# Side-chain chemistry of a minibinder for a PatA-like domain

The site on this cyanobacterial PatA-like N-terminal domain-containing protein poses a mixed chemical problem. Nonpolar and aromatic side chains lie close to lysines and exposed loop backbone, so a binder must cover greasy surface while accommodating polar groups. The starting point is a 64-residue minibinder with three helices.

Target: MSTKGSLTDISLPEIFELIEKGNKTGLLKLCAFSEIRTTPLVFYIWVYQGSIVAAANRLDQACLVSLIAKHQGVRNRIVVELAQSCPLDQPLGLCLKNRFVLEKKHLKRLFQMQVLQKVCALFELKDGQFEFEQNIALPTREMTGLSVPLAVMNQYCLLKAPSDGSSPLTKNYNLCCERGRDSTPRLLLGTN

Starting binder: MFAFFRSLLKARSSRSRAERLALYRAVMAIDEHLAGPDEPPEERERRERERRRAYREYVGDDAQ

In silico complex, binder last:
């Protein structure tokens, strides 16, 4: 079952509120166009029973693996090989923690980078298309094993950005990743 | 994890105390959910000390 719509008709925090009140499980896809870019900005947000469990800009189930490799300073292939021994029905982050490859502090940092930073930046989108598909299999390879209720995400993301133009991020940068002819893309919250 | 929130909390000098408290509570709710039910006691103690410090530094009208 799939629900589609426009962010001009319903905002992201309102979408989150509906998903949480319904205790829903699924995939929220956001697609926004910029006149600067030749490709749309696409984000995927996975929700389990009203809580966000993962987010990514691709559906290849390899975003968390890459983030782990970067955070640990190791080659991507090393993390891929470690992940192959993890059961497919277990969140990858939890499996690697149980095998003493990662600690809980690493999972918290990974979740912060994967979910908190990226999703809060999306709260500034004023237009674009969304699609919510219910009862999708959980993306265990993108999951740290941590989750946060969507109501708590709304509280945090709506409160943390009361910028009146004094923030360097709002003055000087496109808050979405920019992939034009310039070779220097900007992340939504990672520009320091 | 709490170090992630510290710079955000300290950069809130233009907010009223009520707004600072609301943001503090949202950050603490995230912190609690991310800690999980099987947190070792020493980790819980460290986290509790950091939460009390953050309250005094960011919200605490008594420390200001």

All structures and binding effects here are computed, and none of the binders has been made or assayed. Mutations always refer to the binder, and each variant is built from and compared with the running best.

## L34K

Binder L34, in helix 2, rests against target K108, F111 and L146. With lysine in its place, predicted affinity falls sharply, and the complex cannot be modelled reliably. The mutation probably pushes a positive charge into a nonpolar patch, next to the target's own K108.

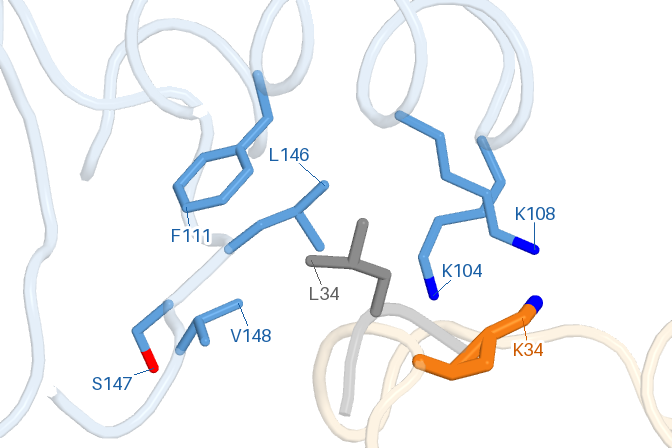
L34K laid onto the earlier pose near target K108, F111 and L146, with the old side chain gray, the new one orange and target residues blue. Only one of the repeated predictions is pictured each time, with dashes for its possible hydrogen bonds; only those that persist from model to model count as bonds in the text.

## L8N + L23F + I30L

Binder L8, in helix 1, touches target Y156 and K160. In helix 2, L23 meets target L159 and K160, while I30 lies against L116, V148, V152 and Y156. Together the mutations are expected to help, and this variant becomes the running best.

N8 hydrogen-bonds to the backbone of target A161, F23 extends its reach to Y156, and L30 keeps the partners of I30. Binder F4 gains target L116 and Y156, although some contacts disappear, including binder R12's hydrogen bond to the K160 backbone. The new polar bond and the larger ring are both plausible contributors, but their effects cannot be separated.

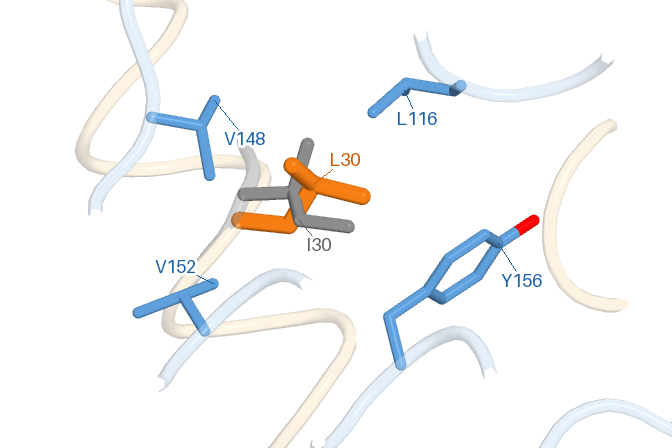
I30L among target L116, V148, V152 and Y156.

## L30M

Binder L30 occupies the hydrophobic patch formed by target L116, V148, V152 and Y156. Methionine here is expected to hurt. It touches the same residues, so the contacts do not explain the loss, though a flexible, unbranched chain may cost more to hold in place.

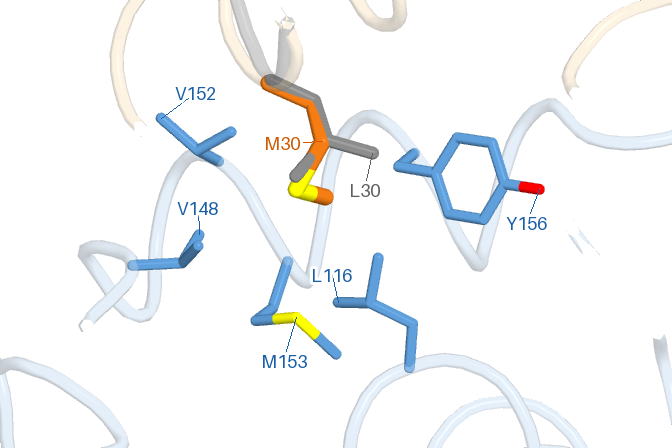
L30M near target L116, V148, V152 and Y156, with the old binder laid onto the new pose.

## F23E + A29R + E43K

Binder F23 covers target Y156, L159 and K160, A29 touches V152, and E43, in helix 3, grazes K108. Predicted affinity falls steeply, leaving no dependable binding geometry. Charges at two nonpolar contacts could be responsible, as could a new lysine near target K108.

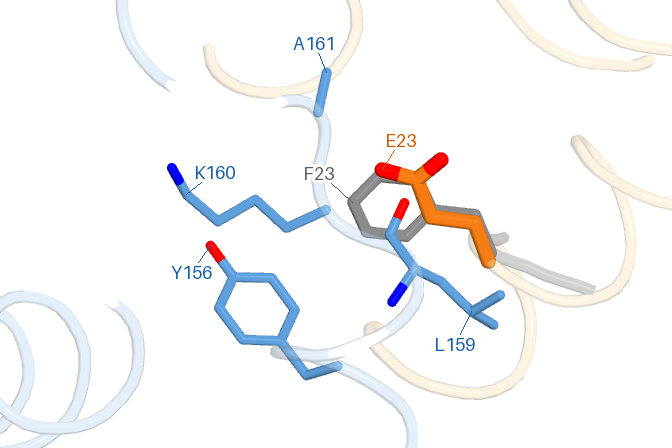
F23E laid onto the earlier pose beside target Y156, L159 and K160.

## F4Y

In helix 1, binder F4 lies against target Q112, L116 and Y156. Adding a hydroxyl raises predicted affinity, and Y4 is carried forward. The ring retains Q112 and Y156 but leaves L116, while binder L34 gains target V148 and binder A29 eases away from V152. Tyrosine may suit the partly polar surroundings of Q112, although no new hydrogen bond appears to explain the gain.

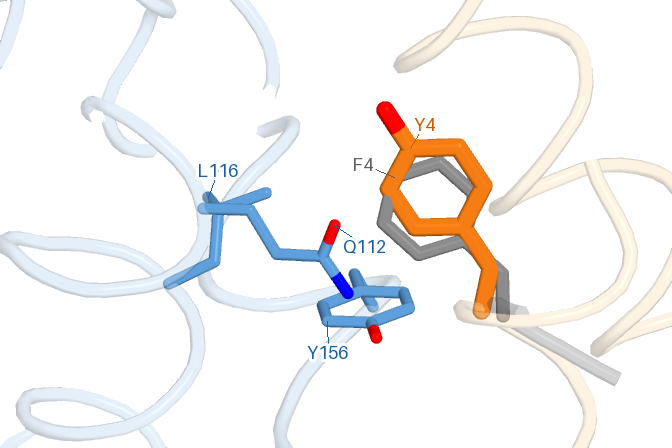
F4Y beside target Q112, L116 and Y156.

## V27A + L34E

Binder V27 touches target Y156, and L34 now contacts K108, F111, L146 and V148. The pair is expected to hurt badly, and the binder's placement becomes uncertain. Together with L34K, this suggests that the patch disfavors charge of either sign, though trimming V27 may also contribute.

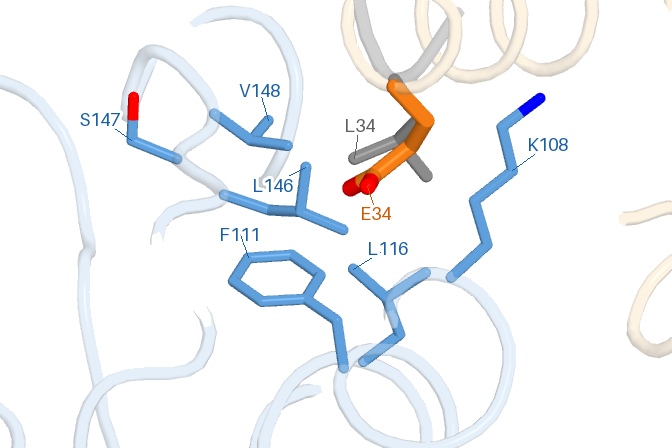
L34E laid onto the earlier pose near target K108, F111, L146 and V148.

## F23R

The ring of binder F23 spans target Y156, L159 and K160. Arginine alone makes predicted affinity fall a long way, and no trustworthy complex emerges. The likely cost is the exchange of a nonpolar face for a positive charge beside K160.

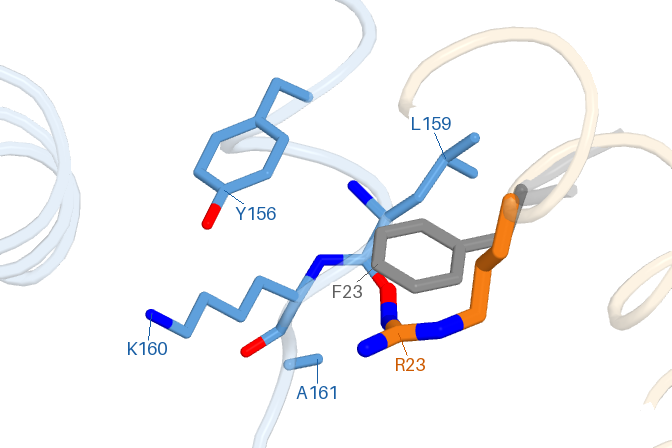
F23R with target Y156, L159, K160 and A161.

## L30M + H33M + G36D

Binder L30 sits in its hydrophobic patch, H33 leans on target P149, and G36, in the loop after helix 2, brushes K104. This combination is expected to hurt severely, with no well-defined binding mode. L30M was milder by itself, so losing the histidine ring or the glycine's flexibility probably adds to the damage.

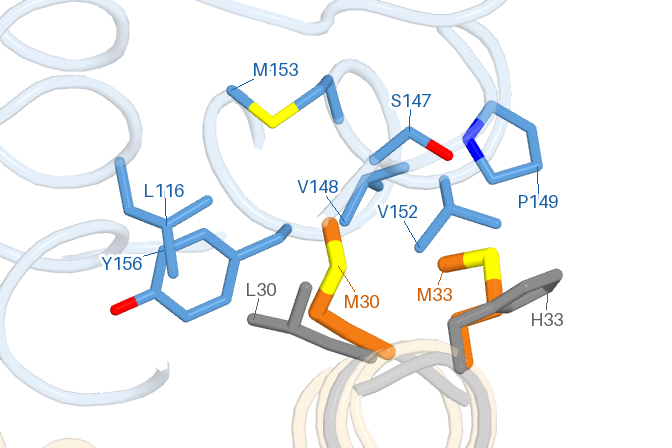
L30M and H33M laid onto the earlier pose near target V148, P149, V152 and Y156.

## A29I + H33Y

Binder A29 only just reaches target V152, and H33, a helical turn away, contacts P149. Predicted affinity is essentially unchanged, so the running best stands. Both I29 and Y33 now touch V152, and Y33 retains P149. The added contact either brings little or is offset by a cost.

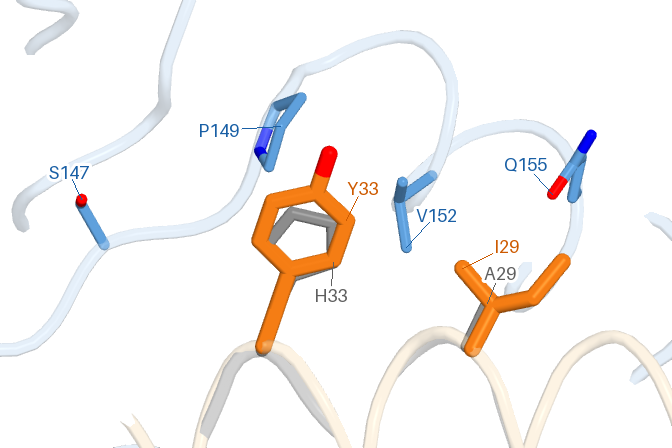
A29I and H33Y beside target P149, V152 and Q155.

## R15N + A35Y

Binder R15, in the loop after helix 1, hydrogen-bonds to the backbone of target L159, and the backbone of A35 bonds to target K104. Predicted affinity falls markedly, and the modelled arrangement is unreliable. Asparagine may be too short to replace arginine, or tyrosine may crowd the end of helix 2.

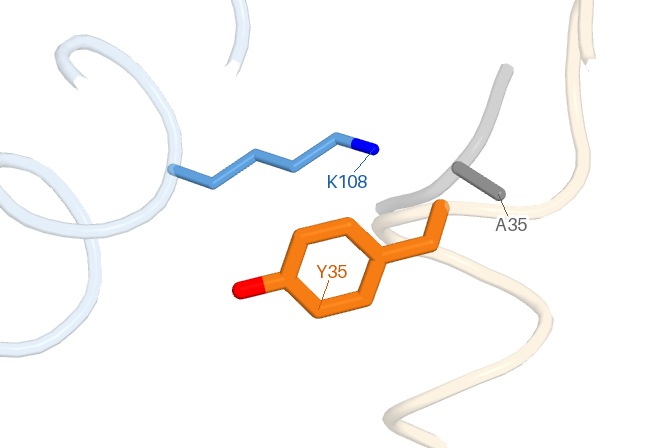
A35Y near target K108.

## A3R + F23Y + L30A

Binder A3 skims target Q112, F23 covers Y156, L159 and K160, and L30 meets L116, V148, V152 and Y156. The mutations are expected to hurt greatly, and the binder finds no convincing position. Alanine would leave much of the leucine's space empty, but the new hydroxyl and arginine may share the blame.

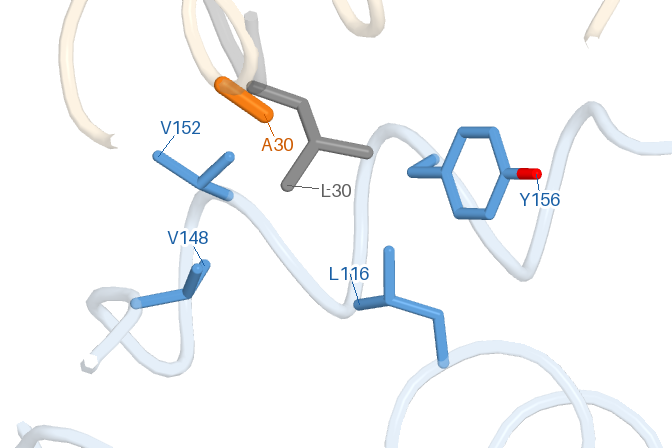
L30A laid onto the earlier pose among target L116, V148, V152 and Y156.

## H33Y

Binder H33, which touches target P149, is now mutated by itself. Predicted affinity falls. Y33 again contacts P149 and V152, so wider coverage need not be beneficial, and the contacts leave the penalty unexplained. Since A29I + H33Y was neutral, I29 appears to compensate for the tyrosine.

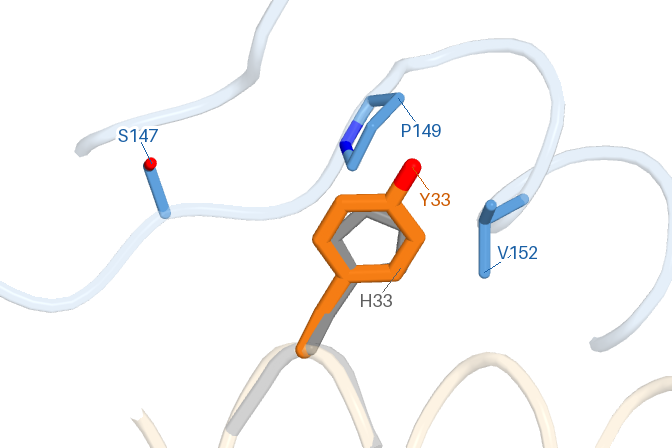
H33Y beside target S147, P149 and V152.

## Y4L + S7M + N8F

In helix 1, binder Y4 touches target Q112 and Y156, and S7 touches A161. N8 lies against K160 and A161 and by now hydrogen-bonds to the backbone of both L159 and A161. Replacing all three causes a large fall in predicted affinity.

L4 keeps only Y156, M7 has no lasting target contact, and F8 touches K160 without the hydrogen bonds. This edge of the site seems to favor polar groups over added nonpolar bulk, although no mutation is isolated.

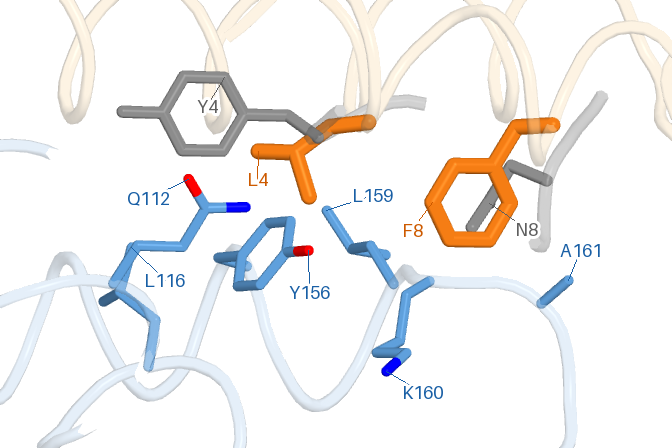
Y4L and N8F near target Q112, Y156, K160 and A161.

## A29I + P40S

Binder A29 makes marginal contact with target V152, while P40, in the loop before helix 3, has no steady partner on the target. The pair is expected to help and becomes the running best.

I29 settles against V152, and binder D38 and E43 form salt bridges with target K104, although S40 itself stays off the interface. A benefit from I29 agrees with the comparison between the H33Y variants. Removing proline may also let the loop reposition its acidic neighbors, so the credit remains undivided.

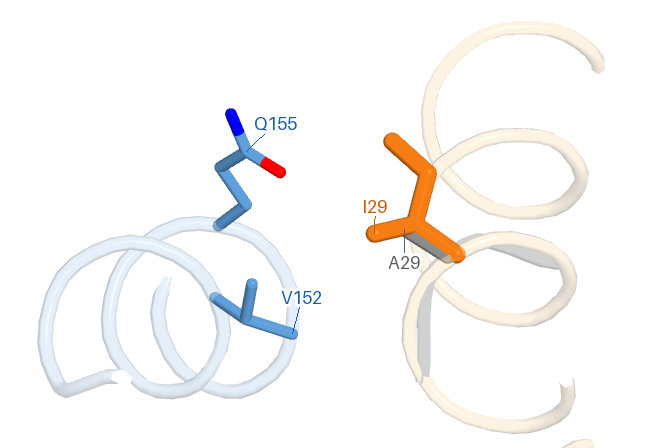
A29I beside target V152 and Q155.

## L30E

Binder L30 still lies among target L116, V148, V152 and Y156. Glutamate is expected to hurt heavily, and the complex loses its defined geometry. Burying a carboxylate here would probably strip it of water without supplying a counter-charge.

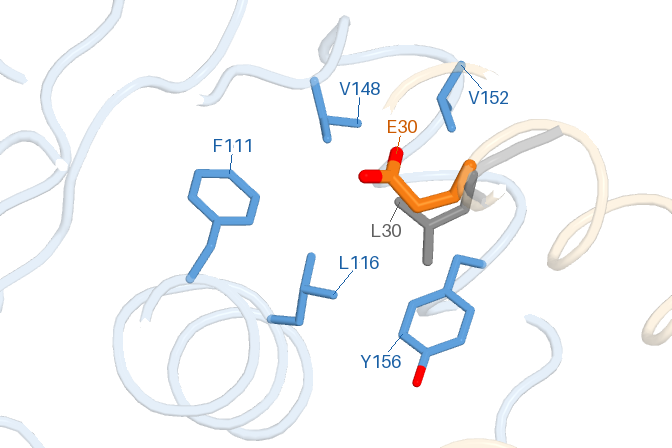
L30E laid onto the earlier pose near target L116, V148, V152 and Y156.

## What the target wants from a binder

The best design overall carries F4Y, L8N, L23F, A29I, I30L and P40S. Its interface is modelled with confidence, and its predicted affinity is far above that of the start.

Final binder: MFAYFRSNLKARSSRSRAERLAFYRAVMILDEHLAGPDESPEERERRERERRRAYREYVGDDAQ

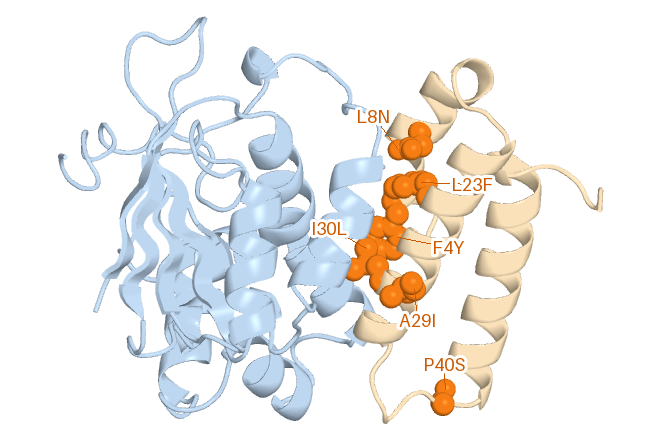
The final complex, with the target pale blue, the binder pale orange and side chains that differ from the start as orange spheres.

The predictions favor a hydrophobic face on binder helix 2. F23 covers target Y156, L159 and K160, L30 fills the patch at L116, V148, V152 and Y156, and L34 meets F111, L146 and V148. Single mutations support these positions most directly. Binder V27 against target Y156 and I29 against V152 extend that face, with less direct evidence.

Around it, the predictions favor more polar chemistry: binder Y4 near target Q112, H33 against P149, N8 and R15 bonding to the target backbone at L159 or A161, and acidic D38 and E43 beside K104. Of these, only positions 4 and 33 are varied alone.

The changes to avoid are charged side chains at binder positions 23, 30 and 34, methionine at 30 and tyrosine at 33. Shrinking L30 or making the polar face of helix 1 greasier also looks unfavorable, though both are seen only in combined mutations.